Our target is an AraC family ligand binding domain-containing protein from Alcaligenes faecalis: MPWLDASDPFPDLTDHHVLGIAARLAQHDSGLHQHPWGQILYTHSGCITVTLDQQLCLLPPGRLIWIPALLPHQAQMSEQVDYRSVYLDPTHYP

The starting binder was this antibody Fv: VH: EVQLVESGGGLVQPGGSLRLSCAASGFSIRLSIMHWVRQAPGKGLEWVGALISDTVTNYNSNLKSRFTISRDTSKNTVYLQMNSLRAEDTAVYYCARDSLILLGLEIAYWGQGTLVTVSS VL: DIQMTQSPSSLSASVGDRVTITCRASESISYNLSWYQQKPGKAPKLLIYNVNNLLSGVPSRFSGSGSGTDFTLTISSLQPEDFATYYCKQRYDNYWTFGQGTKVEIK

Computed backbone of the complex, before any changes:
Amino acid sequence: MPWLDASDPFPDLTDHHVLGIAARLAQHDSGLHQHPWGQILYTHSGCITVTLDQQLCLLPPGRLIWIPALLPHQAQMSEQVDYRSVYLDPTHYP
Amino acid sequence: EVQLVESGGGLVQPGGSLRLSCAASGFSIRLSIMHWVRQAPGKGLEWVGALISDTVTNYNSNLKSRFTISRDTSKNTVYLQMNSLRAEDTAVYYCARDSLILLGLEIAYWGQGTLVTVSS
Amino acid sequence: DIQMTQSPSSLSASVGDRVTITCRASESISYNLSWYQQKPGKAPKLLIYNVNNLLSGVPSRFSGSGSGTDFTLTISSLQPEDFATYYCKQRYDNYWTFGQGTKVEIK
Repeated sequence: MPWLDASDPFPDLTDHHVLGIAARLAQHDSGLHQHPWGQILYTHSGCITVTLDQQLCLLPPGRLIWIPALLPHQAQMSEQVDYRSVYLDPTHYP
Repeated sequence: EVQLVESGGGLVQPGGSLRLSCAASGFSIRLSIMHWVRQAPGKGLEWVGALISDTVTNYNSNLKSRFTISRDTSKNTVYLQMNSLRAEDTAVYYCARDSLILLGLEIAYWGQGTLVTVSS
Repeated sequence: DIQMTQSPSSLSASVGDRVTITCRASESISYNLSWYQQKPGKAPKLLIYNVNNLLSGVPSRFSGSGSGTDFTLTISSLQPEDFATYYCKQRYDNYWTFGQGTKVEIK
């Protein structure tokens, strides 16, 4: 499973089915959106505020969240976060 | 390398129909969000719509009744079907690929555009 | 649809000038604002995403600020290659709206 810097905007996941993105972020807001990838979101440090289906969830280190393909969500962080995201091809990983 | 090549533009009469194609290479469109954006001569950019998946397509509310975005993943090609065309639809039409830049979706890779002229 | 209003519609400035372009959203979009540059005959180019993050390769003289409804693009020292039209864009809830554009002309 490859790990890429968040500045690598478009890996072709068709060839990999799974992709990790790592970044150090502060004052970021993904905006409310949906995408065709499944997503596992977690941090090594810092907390993320995740909005799923109009519910607000706090994501501290040591917890992860599964976001199914096409589920609308938003991730916000105001402090420095050691961000990790794993994107999954939903055909390969239901 | 990522390439997007639009085709199918040309001269069409008011009330006519036209289908644009966007051939993608260097990546698969299967799990990509693909956009159409247009620009009338001397005017600003106007988002037409985005195909998010085979089941989810969002449109500029002013265009949704006349325009349909679809794709053929086996040809790695996105389409824009335009019906009941009007003079104000005269524009360069861009195909574009979204990105996963830093927790968000941004229109990042653009084709060269194809010109559609709606005139008698 | 969320409306994006840019101002001014055009401006003229000299090389070395500080240039400021504003963008207002019709409702709060939080930080979901990006800036694009377009030169004549070319497709637009993404400069800044999420209000204030420069895309790789974009000169540091470009900066962005704001949140909610009011946003600003600043060019700290205008260069000849910055002659272009600039667009803001919002992307809330998988809907995208561009501002009307601001044409920057060099005297």

The site spans two loop stretches of the target, Ala6 to Asp15 and Gln27 to Trp37, along with Asp89 and strands bearing Leu41, Tyr83 and Tyr87. Numbering is sequential along each chain. Binder residues are labelled VH or VL, and all others are the target's. Plausible as they may look, the structures and binding effects are computed, not measured. Each variant was compared with the parent sequence, meaning the best design up to then.

Carrying VH Ile52→Leu, Leu100→Pro and Ile101→Val with VL Tyr31→Arg, the binder formed a predicted interaction that roughly matched the parent's. VH Pro100 traded packing on Tyr87 for Phe10 and Trp37, and VL Arg31 bonded to the Gln27 backbone, while VH Leu31 lost Trp37. Gains and losses may have cancelled, and the parent stayed.

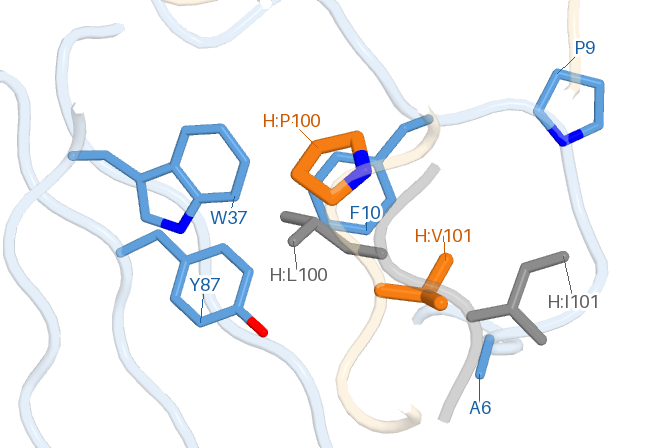
VH Leu100→Pro and Ile101→Val near target Phe10, Trp37 and Tyr87, with old side chains gray, new ones orange and target residues blue. Only one of the repeated predictions is pictured each time, with dashes for its possible hydrogen bonds; the text counts only contacts that most of the models share.

Introduced together, VH Ser28→Tyr, Leu31→Tyr, Ser99→Met and Leu100→Asn gave a severely compromised predicted affinity. VH Tyr31 bonded to Asp89 but gave up Pro36 and Trp37, and polar VH Asn100 left Tyr87 for Phe10. New contacts with Asp12 and Thr14 apparently could not repay the lost hydrophobic packing.

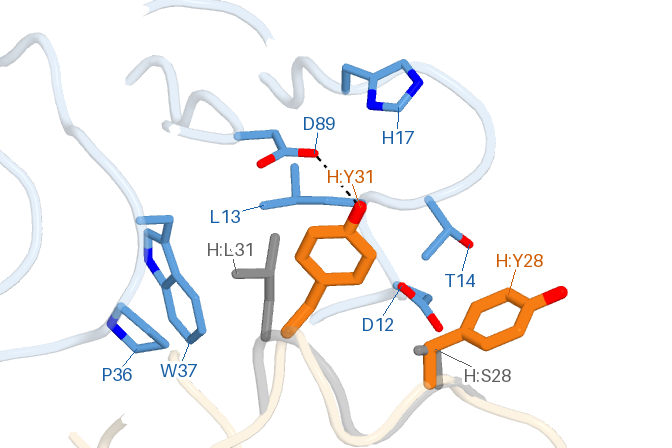
VH Leu31→Tyr and Ser28→Tyr near target Asp12, Thr14, Trp37 and Asp89.

The VH Leu31→Val, Ser99→Lys and Leu102→Gly changes hurt modelled binding. VH Lys99 made a salt bridge with Asp12, and VH Gly102 swapped packing on Ala6 for a backbone bond to His28. But the shorter VH Val31 kept only Trp37, losing Pro36, Asp89 and Pro90. These contacts don't settle the cause.

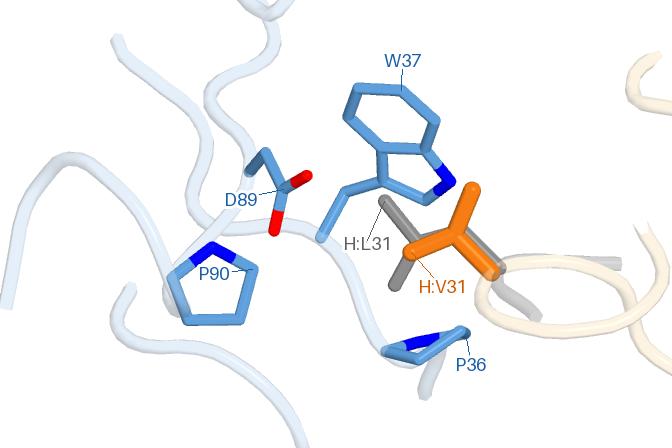
VH Leu31→Val near target Pro36, Trp37, Asp89 and Pro90.

VH Ser99→Thr and Ala108→Val with VL Arg91→Lys and Asp93→Asn yielded a binder predicted to grip about as firmly as the parent, which was kept. VH Thr99 gained a bond to the Phe10 backbone, while VL Lys91 lost the bond to Ser30. VL Asn93 preserved the backbone pairing with Leu32, which needs no particular side chain.

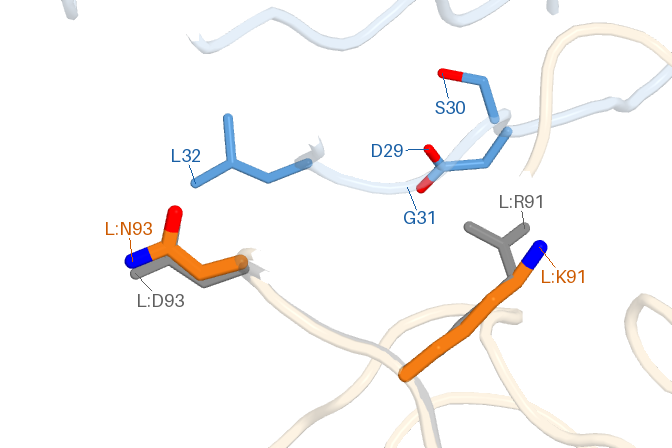
VL Arg91→Lys and Asp93→Asn near target Ser30 and Leu32.

The variant with VH Leu31→Val, Ile33→Asn and Leu102→Gly was expected to bind more tightly, and became the parent sequence. In CDR-H1, VH Asn33 exchanged packing on His35 and Pro36 for a hydrogen bond to the Gln34 backbone, a natural partner for an amide. VH Val31 reached Leu13, and VH Gly102 paired with the Ala6 backbone. Those two had fared poorly alongside VH Lys99, so their value seemed to depend on context.

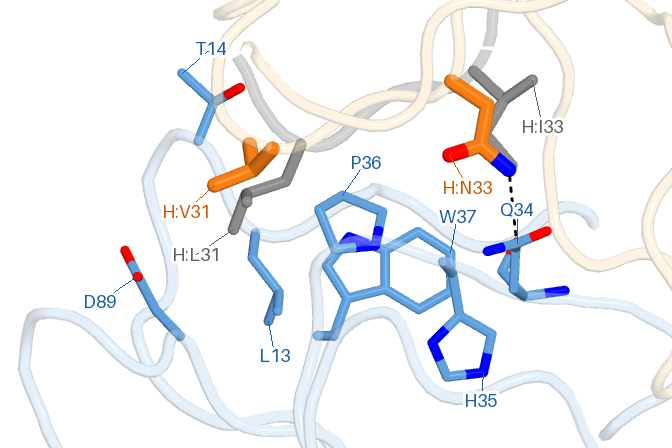
VH Leu31→Val and Ile33→Asn near target Leu13, Gln34, Pro36 and Trp37.

Carrying VH Ser28→Leu, Arg30→Asn and Arg97→Asn, the binder formed a far weaker predicted interaction. The arginines had made salt bridges, VH Arg30 with Asp89 and VH Arg97 with Asp12. Short, neutral asparagines made neither, and the pose shifted, suggesting that these charges helped anchor it.

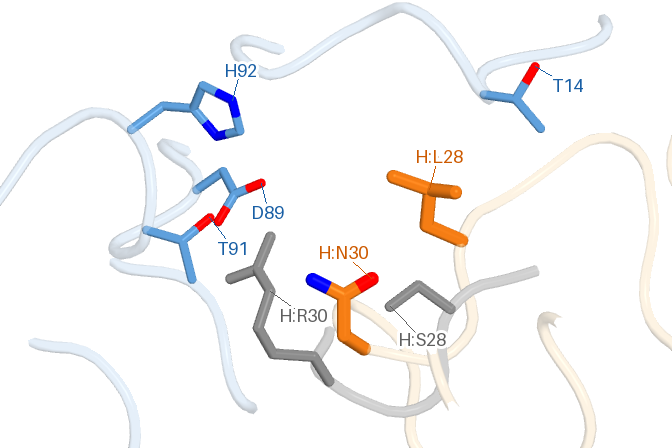
VH Arg30→Asn and Ser28→Leu near target Thr14, Asp89 and Thr91.

Introduced together, VH Phe27→Tyr and VL Arg91→Gln, Asn94→Met and Trp96→Asp improved predicted affinity, and all were carried forward. VH Tyr27 settled against Asp12, and VL Met94 extended its position's packing from Leu32 to His33 and Gln34. VL Gln91 kept the bond to Ser30, while VL position 96 had no steady contact before or after. Elsewhere, VH Leu103 moved onto Ala75 and Met77, so the benefit may have been partly indirect.

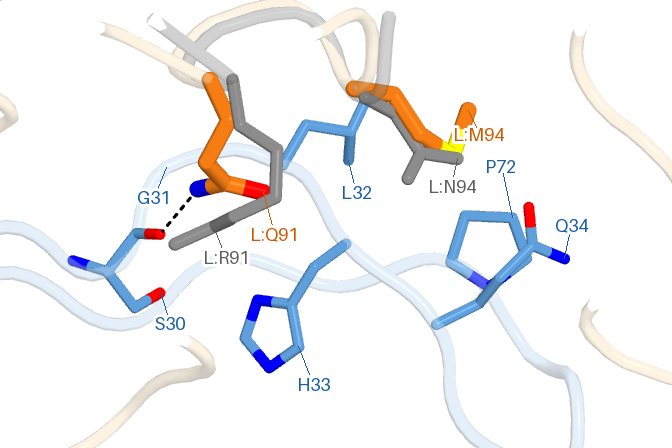
VL Asn94→Met and Arg91→Gln near target Ser30, Leu32, His33 and Gln34.

The VH Tyr27→Phe, Val31→Leu and Asn33→Thr changes with VL Met94→Asn were about neutral for modelled binding, so the parent stood. VH Thr33 lost the bond to Gln34, but VL Asn94 bonded to that residue and VH Leu31 regained Pro36 and Asp89, perhaps compensating.

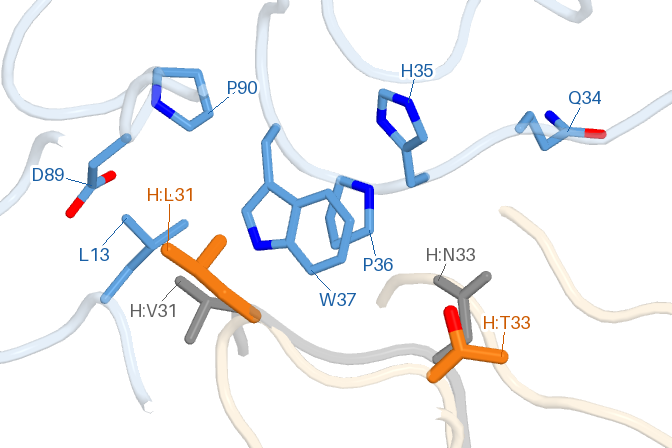
VH Val31→Leu and Asn33→Thr near target Gln34, Pro36, Trp37 and Asp89.

VH Tyr27→Phe, Ser99→Lys and Ile101→Leu with VL Met94→Asn yielded a binder predicted to grip more firmly, and it became the parent sequence. VH Lys99 kept serine's bond to the Phe10 backbone and added a salt bridge with Asp12, as did the unchanged VH Arg97. VL Asn94 again bonded to Gln34, while VH Leu101 only grazed the target. Charge pairing is a plausible explanation, though no variant isolated it.

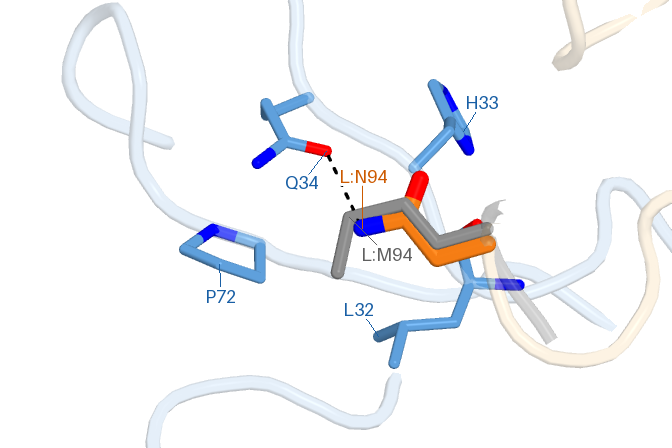
VL Met94→Asn near target Leu32, His33 and Gln34.

The variant with VH Asn33→Lys, Ser53→Tyr, Arg97→Phe and Leu103→Gln was expected to bind far less tightly. No reliable pose emerged, so we have no new contacts to read. It removed a charge facing Asp12 and put a polar group where VH Leu103 had nestled among Leu41, Ala75, Met77 and Tyr83. Either could have been costly.

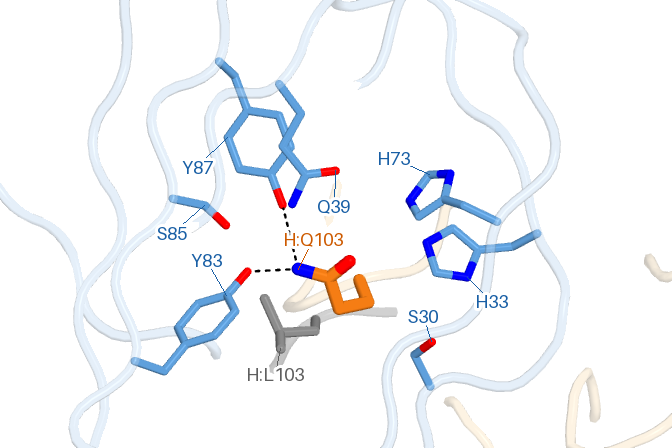
VH Leu103→Gln near target His33, Gln39, Tyr83 and Tyr87.

Carrying VH Leu100→Tyr and Gly104→Asp with VL Tyr31→Thr and Tyr49→His, the binder formed a weaker predicted interaction. VH Asp104 gained a bond to His28, but VH Tyr100 lost Ile21, VL Thr31 stopped packing on Gln27 and His28, and VL His49 lost the bond to Ala6. VH Lys99 also left Asp12. The scattered losses probably outweighed the new bonds.

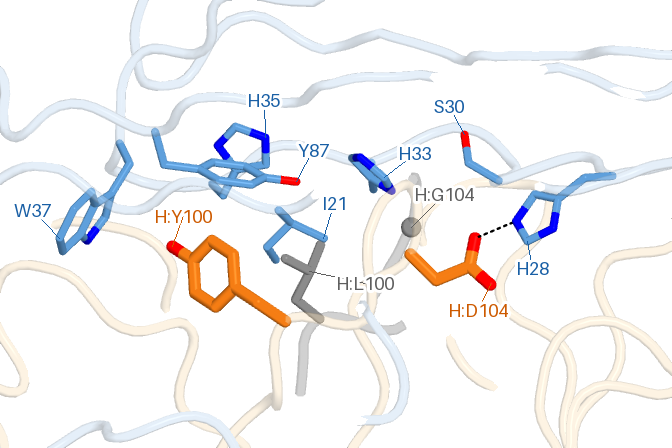
VH Leu100→Tyr and Gly104→Asp near target Ile21, His28 and Tyr87.

Introduced together, VH Val31→Leu, VH Asn58→Lys and VL Ser30→Thr roughly conserved predicted affinity and were not adopted. VH Leu31 held the Trp37 backbone as valine had, and VL Thr30 kept a hydroxyl for Asp29. The VH Lys99 salt bridge vanished here without evident cost, so we shouldn't overrate it.

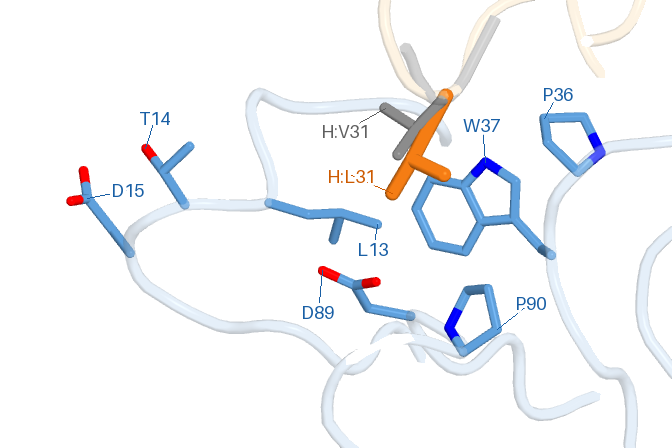
VH Val31→Leu near target Leu13, Pro36, Trp37 and Asp89.

The VH Arg30→Gln, VH Leu100→Ile and VL Asn50→Lys changes hurt modelled binding badly. VH Gln30 lost both Asp89 and Thr91, VH Ile100 traded Ile21 for Phe10, and VL Lys50 lost His28. Again a large drop accompanied removal of the charge facing Asp89, though again other replacements came with it.

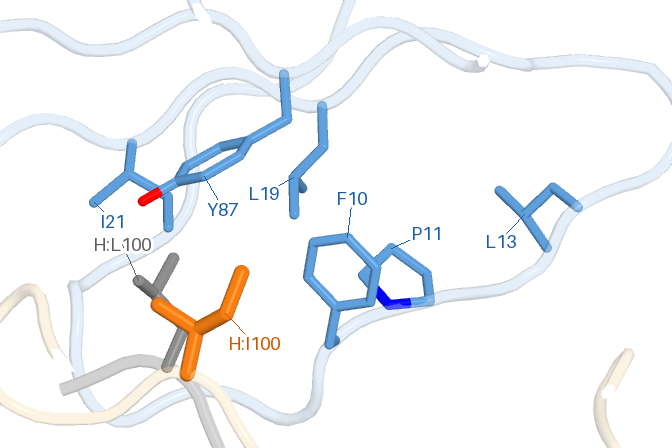
VH Leu100→Ile near target Phe10, Ile21 and Tyr87.

VL Tyr31→Thr, Asn50→Pro, Asn52→Asp and Asp93→Ala yielded a binder predicted to grip far less firmly. Proline has no hydrogen bond donor, and VL Pro50 lost asparagine's bonds to His28 and Asp29. VL Thr31 found backbone bonds but gave up the ring's packing. The other two positions had hardly any contact.

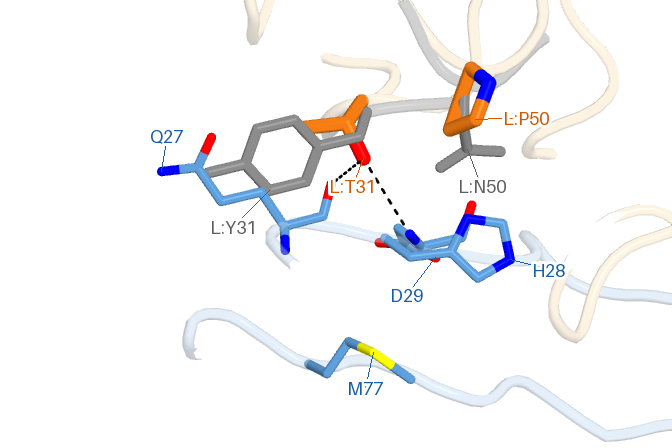
VL Tyr31→Thr and Asn50→Pro near target Gln27, His28 and Asp29.

The variant with VH Asn33→Ser, VL Tyr31→Val and VL Asn32→Asp was expected to bind far less tightly. VL Val31 still packed, but VH Ser33 lost its bond to Gln34, and VL Asp32 lost those to the Asp29 and Ser30 backbone. A carboxylate cannot donate as an amide does, and Asp29 may also have repelled it.

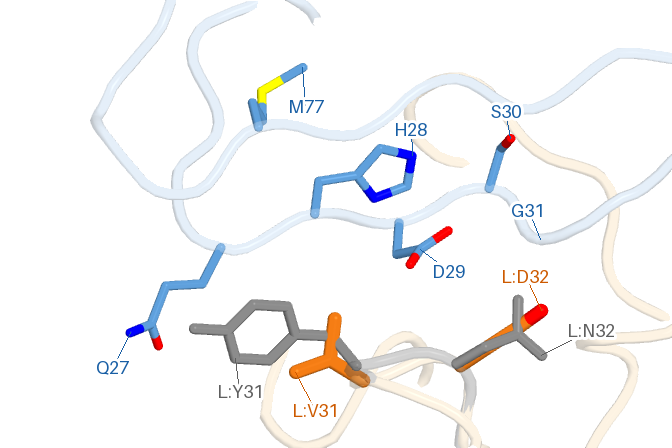
VL Tyr31→Val and Asn32→Asp near target Gln27, His28, Asp29 and Ser30.

Carrying VH Gly102→Asn with VL Ser30→Thr, Asn50→Tyr and Leu54→Ile, the binder formed a far weaker predicted interaction. VL Thr30 and VL Tyr50 preserved their positions' contacts. VH Asn102, however, lost glycine's backbone bond to Tyr83, and VH Leu103 lost its bond to His28, hinting that CDR-H3 sat differently.

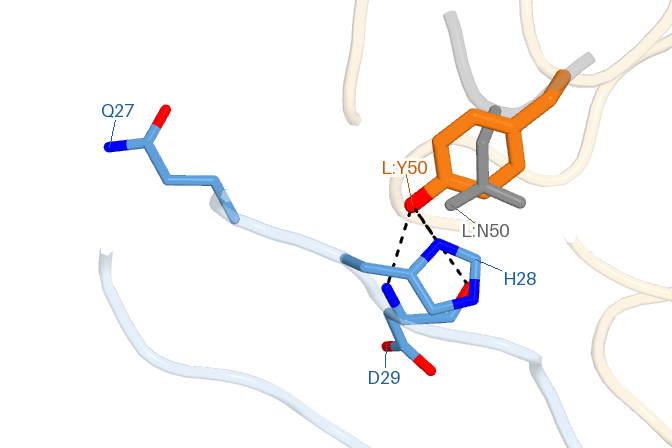
VL Asn50→Tyr near target Gln27, His28 and Asp29.

Introduced together, VH Val31→Leu, Asn33→Ile and Gly102→Leu with VL Asp93→Asn severely compromised predicted affinity. The three VH reversions added hydrophobic packing but lost hydrogen bonds to Trp37, Gln34 and Tyr83. Since VH Leu31 had been tolerated, and VL Asn93 gained a bond to Leu32, suspicion fell on VH positions 33 and 102.

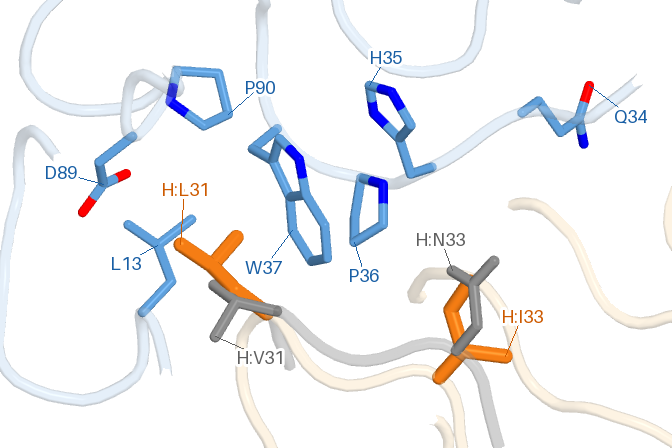
VH Val31→Leu and Asn33→Ile near target Gln34, His35, Pro36 and Trp37.

The best design therefore carried VH Val31, Asn33, Lys99, Leu101 and Gly102, with VL Gln91 and Asp96. It was predicted to bind far better than the start, with a confidently modelled interface.

Its sequence was: VH: EVQLVESGGGLVQPGGSLRLSCAASGFSIRVSNMHWVRQAPGKGLEWVGALISDTVTNYNSNLKSRFTISRDTSKNTVYLQMNSLRAEDTAVYYCARDKLLGLGLEIAYWGQGTLVTVSS VL: DIQMTQSPSSLSASVGDRVTITCRASESISYNLSWYQQKPGKAPKLLIYNVNNLLSGVPSRFSGSGSGTDFTLTISSLQPEDFATYYCKQQYDNYDTFGQGTKVEIK

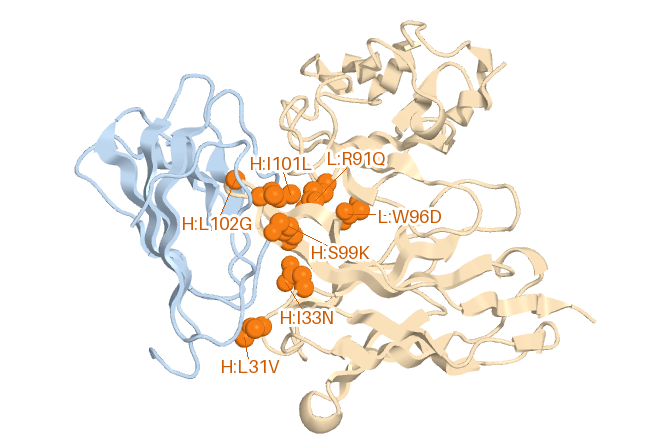
The whole final complex, with the target pale blue, the binder pale orange and side chains that differ from the start as orange spheres.

So what does this target want? Replacements always came in groups, so these preferences are inferences. The predictions favor positive charge facing its aspartates: VH Arg30 at Asp89, and VH Arg97, perhaps helped by VH Lys99, at Asp12. In CDR-H3 they favor VH Leu100 against Ile21 and Tyr87, flexible VH Gly102 beside Tyr83, and VH Leu103 in the hydrophobic pocket by Leu41 and Met77. Along the loop from Gln27 to Trp37, they favor amides that can hydrogen bond, at VH 33 and VL 32, 50 and 94, with tyrosine at VL 31, a small hydroxyl at VL 30, and valine or leucine at VH 31. They argue against neutralizing the two arginines, making either CDR-H3 leucine at VH 100 or 103 polar, restoring a side chain at VH 102, or placing an acid beside Asp29.